A binder at this site had to cover exposed leucine, alanine and tyrosine side chains while accommodating the charged lysines, arginines and aspartates among them. The mostly helical surface belonged to a response regulatory domain-containing protein from Bacteroidota, and the binder was a nanobody. Every structure and binding outcome here was computed rather than measured.

Target sequence: MTKERLKVLIIDDEKDLCLLIKAYLSRKNCDVHTAYTLSDGLSQVDQFLPDILFLDNNLPDGLGWEKAENIIKDHPNIKLHLLSAYNPPRIKDGLPVTKVWEKPISLRDLDMYFS

Starting nanobody: EVKLVESGGGLVQPGGSLRLSCAASGGSGGVLYTGWYRQTPGKQRDLVADITSDGITYYGDSVKGRFTISRDNTKNTVYLQMNSLKPEDTAVYYCARQELVLHRGELELEQYWGQGTQVTVSS

Here is the predicted structure of the unmutated complex.
């Protein structure tokens, strides 16, 4: 009888953005975890096994988008959402990206996509 | 400290209407959601409806089409218009507000609650 919640992991050192997305998706009954470093984020991908991954590039301990291909190779069912600052780096050809989000991201932007 | 003051609850017959009000004061953070939860004895509080700072609304399935949430920006007040009330809507209704706040250098989600107002739908 219990419906399983979609699992979401957000890897971004911008805590306000992580908490904004978490507040929004929790209202959609998602189970949302955050990581503020790349190393913590990669560990949580393997332990939490998210259905949806939000991944920023510029993290205090490395470039998150450089890890995206390996994450998807190891976890091919993850729906990958990339978080982008102005003038983002090029995304590798063939990487299955569900959406690229340009910062700043608002509750309205989230609602337009996930409603 | 955010203070939420509810009003408008009471006893009403099935098919009737009530309008709840929630006036907010205080706060040190960015408002994300203001809205209403309801609770019957022995159960968790269920989200009834809320509205974002941008005016985006959400309604629980059991109230969609019957309840309307709105806000008056000049009075910092959120309203829940409850129409076509059913006995199943009987509950304590709590105003709730979620903010993104900076607490000792750490950003946190904070949820604030009113004291609750009883809504009873009975013939």
């Amino acid at each position: 009888m219990t419906k399983e919640r979609l699992k979401v992991l957000i890897i971004d050192d911008e805590k306000d953005l992580c908490l904004l997305i978490k507040a929004y998706l929790s209202r959609k009954n998602c189970d949302v975890h955050t990581a503020y470093t790349l190393s913590d984020g990669l560990s949580q991908v393997d332990q939490f096994l998210p259905d949806i991954l939000f991944l920023d590039n510029n993290l205090p301990d490395g470039l998150g988008w450089e890890k995206a291909e390996n994450i998807i190779k190891d976890h091919p069912n993850i729906k990958l959402h990339l978080l982008s600052a102005y003038n983002p780096p090029r995304i590798k050809d063939g990487l299955p990206v569900t959406k690229v989000w340009e910062k700043p991201i608002s509750l309205r932007d989230l609602d337009m996509y996930f409603s | 400290e955010v203070k939420l003051v509810e009003s408008g609850g009471g006893l009403v017959q099935p098919g009737g209407s009530l309008r709840l009000s929630c006036a907010a004061s205080g706060g040190s953070g960015g408002v994300l959601y203001t809205g209403w939860y309801r609770q019957t004895p022995g159960k968790q509080r269920d989200l009834v409806a809320d509205i974002t700072s941008d005016g985006i609304t959400y309604y629980g399935d059991s109230v969609k089409g019957r309840f309307t949430i709105s806000r008056d920006n000049t009075k910092n007040t959120v309203y829940l218009q409850m129409n076509s009330l059913k006995p199943e809507d009987t509950a304590v209704y709590y105003c709730a507000r979620q903010e993104l706040v900076l607490h000792r250098g750490e950003l946190e989600l904070e949820q604030y609650w009113g004291q609750g107002t009883q809504v009873t739908v009975s013939s």

Residues were numbered sequentially along each chain, without an antibody scheme. Each variant was built from and compared with the best design so far, called the parent.

## Variant 1

Valine was placed at binder Tyr33, a CDR1 residue that lay against target Ala23 and Arg27. The model expected binding to fall sharply. No reliable complex emerged, perhaps because valine was too short to stand in for the ring.

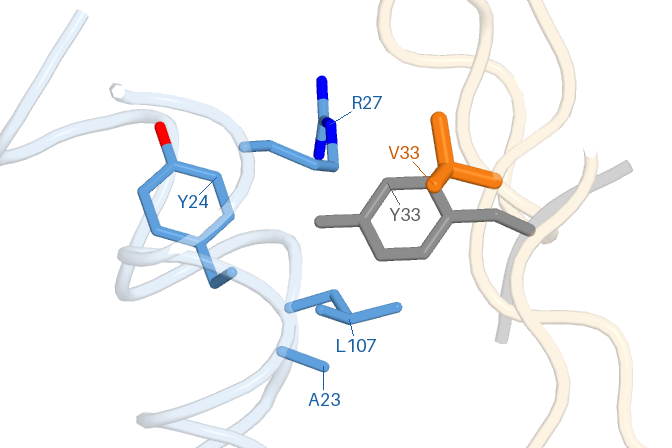
Valine (orange) in place of Tyr33 (gray), with target Ala23, Tyr24, Arg27 and Leu107 (blue). Only one of the repeated predictions is pictured each time, with dashes for its possible hydrogen bonds; the discussion ignores those that don't recur across predictions.

## Variant 2

Phenylalanine took the place of the same Tyr33. Of the two designs, the better predicted binder was the variant, which became the parent. The ring kept target Ala23 and Arg27 and added Tyr24, suggesting that it fitted better without the hydroxyl. Elsewhere, binder Tyr58 met target Arg27, while binder Leu32 lost its packing against target Leu107.

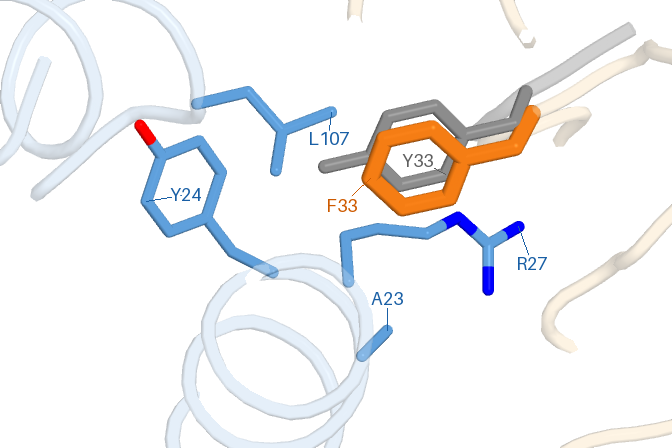
Phenylalanine in place of Tyr33, with target Ala23, Tyr24, Arg27 and Leu107.

## Variant 3

Leucine was tried in place of CDR3 Gln98, which in this parent only grazed target Ala23. Calculations indicated a roughly neutral effect on complex formation, and the parent was kept. Leucine packed against Ala23, but that contact apparently brought little net benefit.

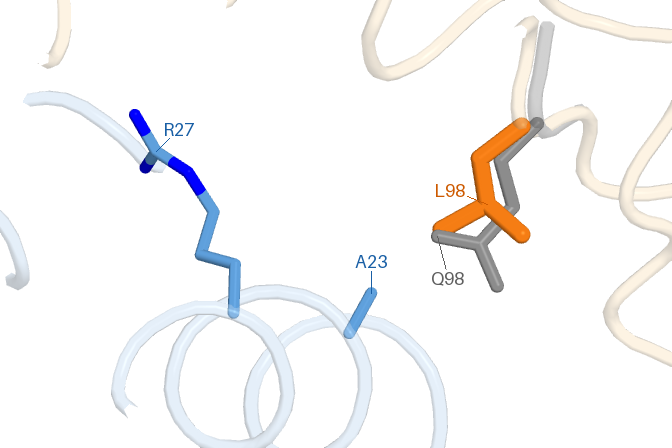
Leucine in place of Gln98, with target Ala23 and Arg27.

## Variant 4

This variant carried methionine in place of Phe33, valine in place of CDR2 Ile56 and isoleucine in place of CDR3 Leu109. On the target, Phe33 had covered Ala23, Tyr24 and Arg27; Ile56 had met Leu107, Arg108 and Asp111; and Leu109 had touched Leu19 and Ala23. Binding was expected to drop steeply. The complex could not be modelled with confidence, and no single replacement could be blamed.

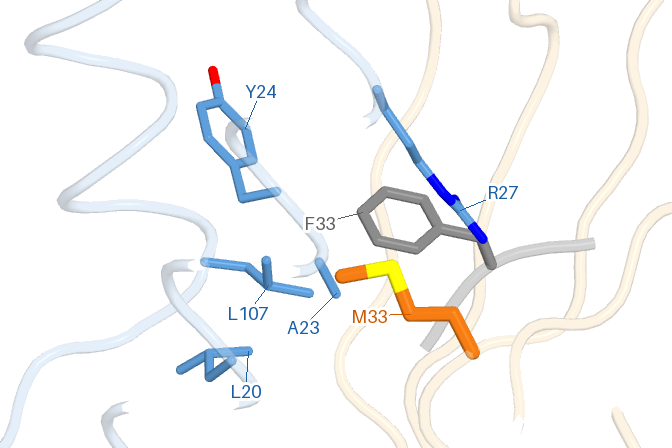
Methionine in place of Phe33, with target Leu20, Ala23, Tyr24, Arg27 and Leu107.

## Variant 5

Leucine took the place of CDR2 Tyr58, which rested on target Arg27. The model preferred the variant to the parent, and it was carried forward. Leu58 contacted target Tyr24 instead, so a smaller aliphatic group probably suited the surface beside that ring.

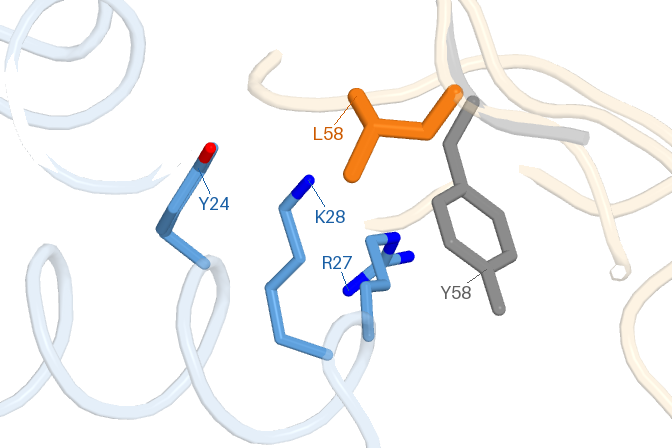
Leucine in place of Tyr58, with target Tyr24, Arg27 and Lys28.

## Variant 6

Glycine was put in place of CDR3 Glu108, which brushed target Leu19. The replacement was calculated to be about neutral, leaving the parent unchanged. Glycine made similarly marginal contact, suggesting that the acidic side chain had contributed little.

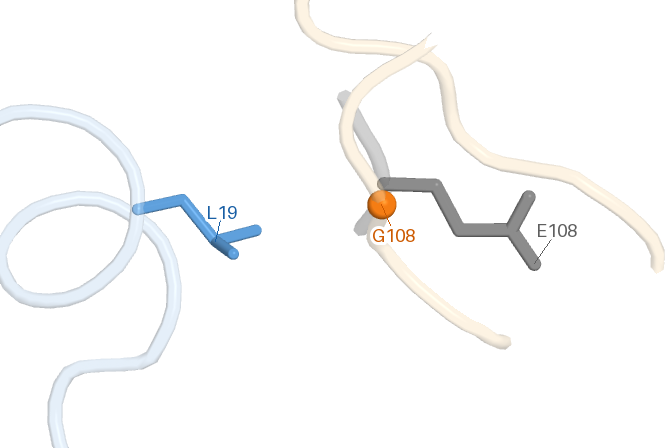
Glycine in place of Glu108, with target Leu19.

## Variant 7

Tryptophan was introduced in place of CDR2 Asp54, which formed a backbone hydrogen bond with target Arg108. Predicted binding fell far below the parent's. The bond disappeared and tryptophan only skimmed target Leu107, while binder Leu100 and Leu107 lost their packing against target Asp16 and Lys15, respectively. The bulky ring may have shifted the nanobody enough to disturb CDR3.

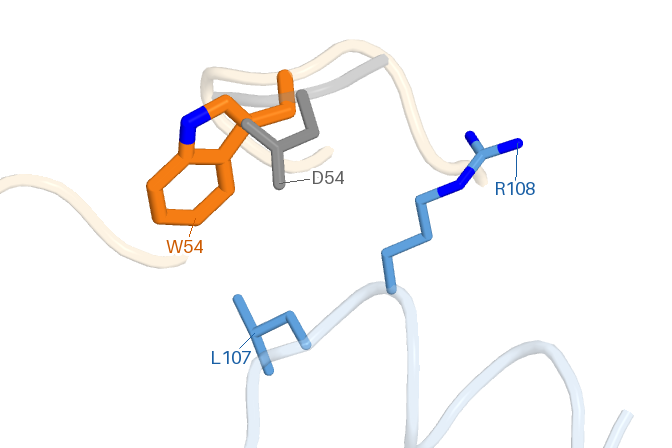
Tryptophan in place of Asp54, with target Leu107 and Arg108.

## Variant 8

Tyrosine returned in place of Phe33, which now touched target Ala23, Tyr24, Arg27 and Leu107. Of the pair, the parent was the better predicted binder. Tyrosine retained only Ala23 and Arg27, again implying that a polar hydroxyl fitted poorly near target Tyr24 and Leu107.

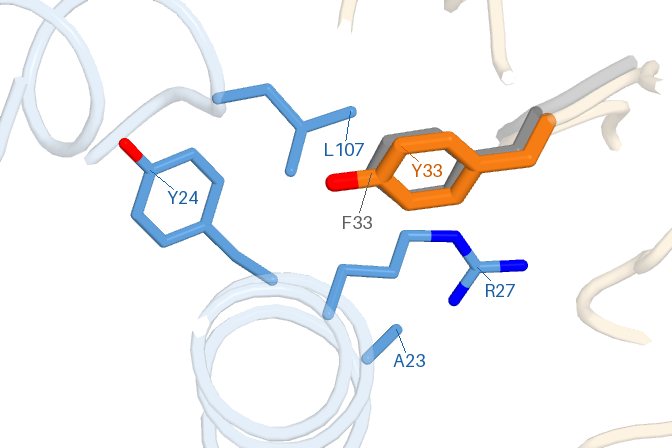
Tyrosine in place of Phe33, with target Ala23, Tyr24, Arg27 and Leu107.

## Variant 9

Asparagine took the place of Leu109, which lay across target Leu19 and Ala23. Calculations indicated that this strongly disfavored complex formation. Asparagine reached only Leu19, and binder Phe33 and Leu100 lost their packing against target Leu107 and Asp16, respectively. A polar amide was probably a poor cover for this hydrophobic patch.

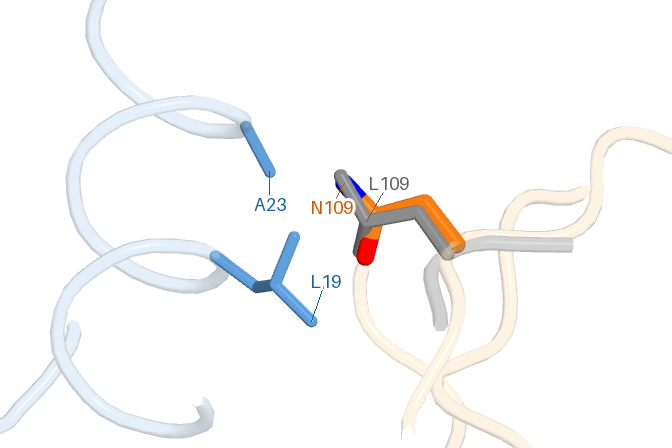
Asparagine in place of Leu109, with target Leu19 and Ala23.

## Variant 10

Aspartate was tried in place of CDR3 Glu106, the salt-bridge partner of target Lys15. The model expected binding to hold, and the parent stayed. The shorter acid preserved the bridge, which probably explained the tolerance. Binder Leu107 also gained a backbone hydrogen bond to Lys15, without evident benefit.

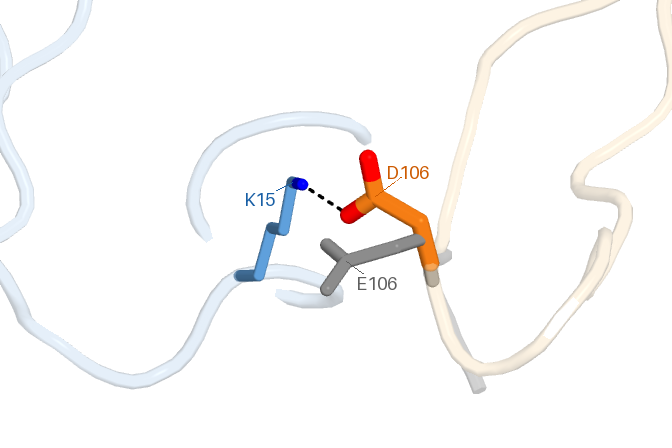
Aspartate in place of Glu106, with target Lys15.

## Variant 11

Arginine was put in place of CDR3 Leu102, which had no consistent target contact. Neither design was clearly the better predicted binder, so the parent was retained. Arginine also found no lasting partner, consistent with a position outside the interface.

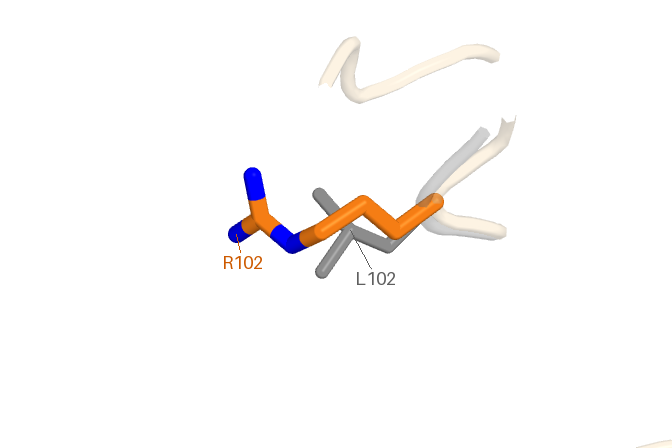
Arginine in place of Leu102, with no target residue near enough to draw.

## Variant 12

This variant combined tyrosine in place of Phe33, leucine in place of Asp54 and arginine in place of Glu106. The old residues had engaged the target's Ala23 patch, Arg108 and Lys15, respectively. In the calculations, the combination weighed heavily against complex formation. No dependable binding geometry was found. Tyrosine had already been unfavorable alone, and arginine might have repelled Lys15, but the contributions could not be separated.

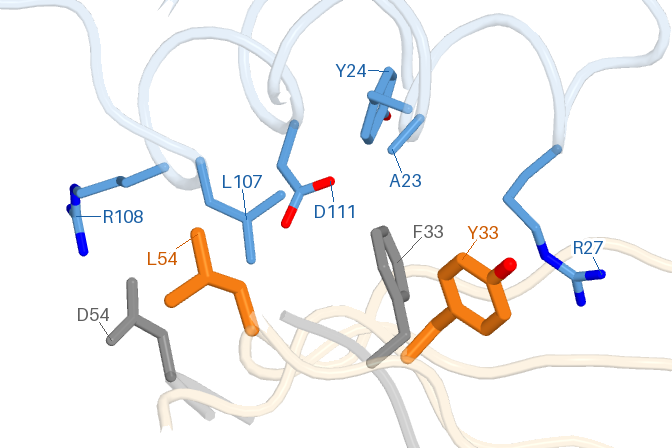
Tyrosine in place of Phe33 and leucine in place of Asp54, with target Ala23, Tyr24, Arg27, Leu107, Arg108 and Asp111.

## Variant 13

The binder received phenylalanine in place of CDR1 Leu32, glutamine in place of CDR3 Leu107 and tyrosine in place of Leu109. On the target, the first had grazed Leu20, Ala23 and Leu107, the second had packed against Lys15 and Asp16, and the third against Leu19 and Ala23. Binding was predicted to weaken greatly. The nanobody could not be placed reliably, so crowding by the rings and lost aliphatic packing remained only possible causes.

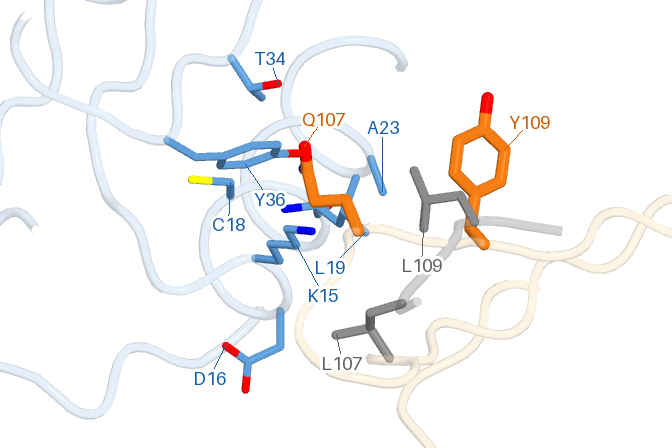
Glutamine in place of binder Leu107 and tyrosine in place of Leu109, laid onto the parent's pose, with target residues including Lys15, Asp16, Leu19 and Ala23.

## Variant 14

Isoleucine took the place of both CDR1 Val31 and Glu108, and valine that of Ile56. Val31 had lacked a stable partner, Glu108 had brushed target Leu19, and Ile56 had touched target Leu107, Arg108 and Asp111. The better predicted binder of the two was the variant, which became the parent. Ile31 and Ile108 remained as peripheral as their predecessors, Val56 kept only Arg108 and Asp111, and binder Glu106 lost its salt bridge with target Lys15. These contacts did not explain the gain.

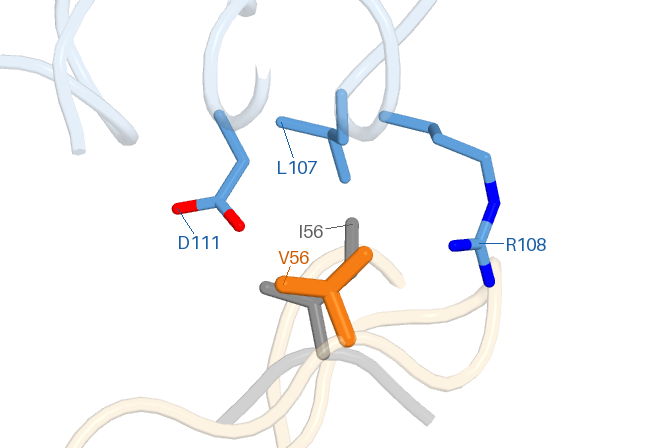
Valine in place of Ile56, with target Leu107, Arg108 and Asp111.

## Variant 15

Leucine was again tried in place of Gln98, which in this parent hydrogen-bonded to target Arg27. Calculations indicated that the replacement disfavored complex formation. Leucine made only glancing contact with target Ala23 and Arg27. Unlike in variant 3, it removed a hydrogen bond, which probably accounted for the different outcome.

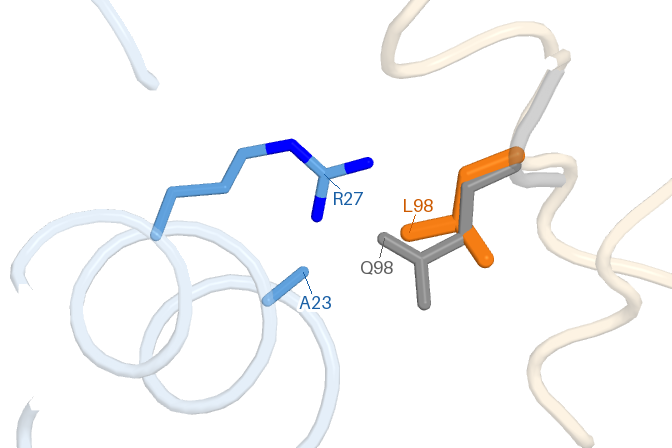
Leucine in place of Gln98, with target Ala23 and Arg27.

## Variant 16

Valine was put in place of both Phe33 and Ile108, and serine in place of CDR2 Asp50. On the target, Phe33 had covered Ala23, Tyr24, Arg27 and Leu107, Ile108 had skimmed Leu19, and Asp50 had packed and formed a salt bridge with Arg27. The model expected a large fall in binding. It produced no trustworthy complex, as with valine alone at position 33 in variant 1. Removing the charge partner of Arg27 may have added to the loss.

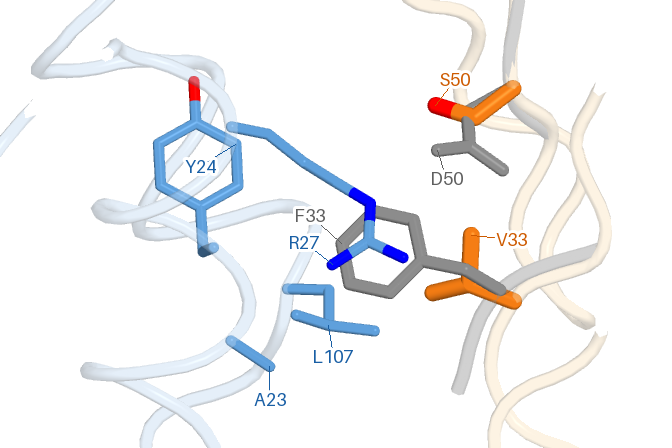
Valine in place of Phe33 and serine in place of Asp50, laid onto the parent's pose, with target Ala23, Tyr24, Arg27 and Leu107.

## Final design and site preferences

Variant 14 was the best design overall, with predicted binding far better than that of the starting nanobody. It carried forward Ile31, Phe33, Val56, Leu58 and Ile108.

Final sequence: EVKLVESGGGLVQPGGSLRLSCAASGGSGGILFTGWYRQTPGKQRDLVADITSDGVTLYGDSVKGRFTISRDNTKNTVYLQMNSLKPEDTAVYYCARQELVLHRGELILEQYWGQGTQVTVSS

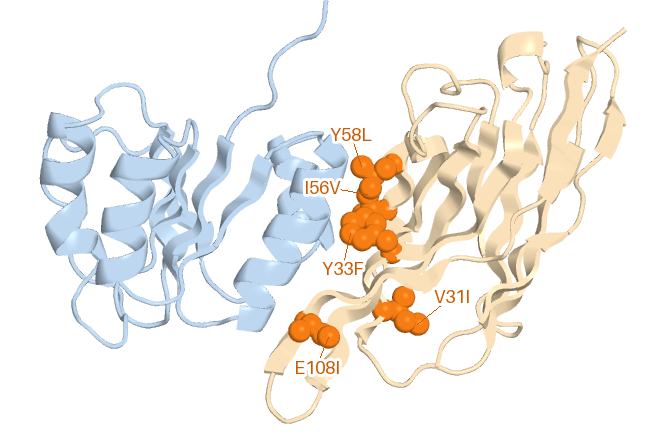
The final complex, with the target in pale blue, the binder in pale orange and side chains that differ from the start as orange spheres.

The predictions favored a hydrophobic center on the binder: Phe33 spanning target Ala23, Tyr24, Arg27 and Leu107, and Leu109 covering target Leu19 and Ala23, with binder Leu100 and Leu107 also meeting Leu19. Leucine was preferred to tyrosine at binder position 58, although its contact with target Tyr24 did not persist in the final model.

Around that center, the favored design kept polar partners for the target's arginines: Asp50 and Gln98 for Arg27, and Asp54 for Arg108, with Val56 packed alongside. Binder positions 102 and 108 tolerated the single replacements tried, and position 106 accepted either acid. The predictions argued against valine or a ring hydroxyl at binder position 33, tryptophan's bulk at 54, a polar amide at 109, and leucine at 98 where glutamine bonded to target Arg27.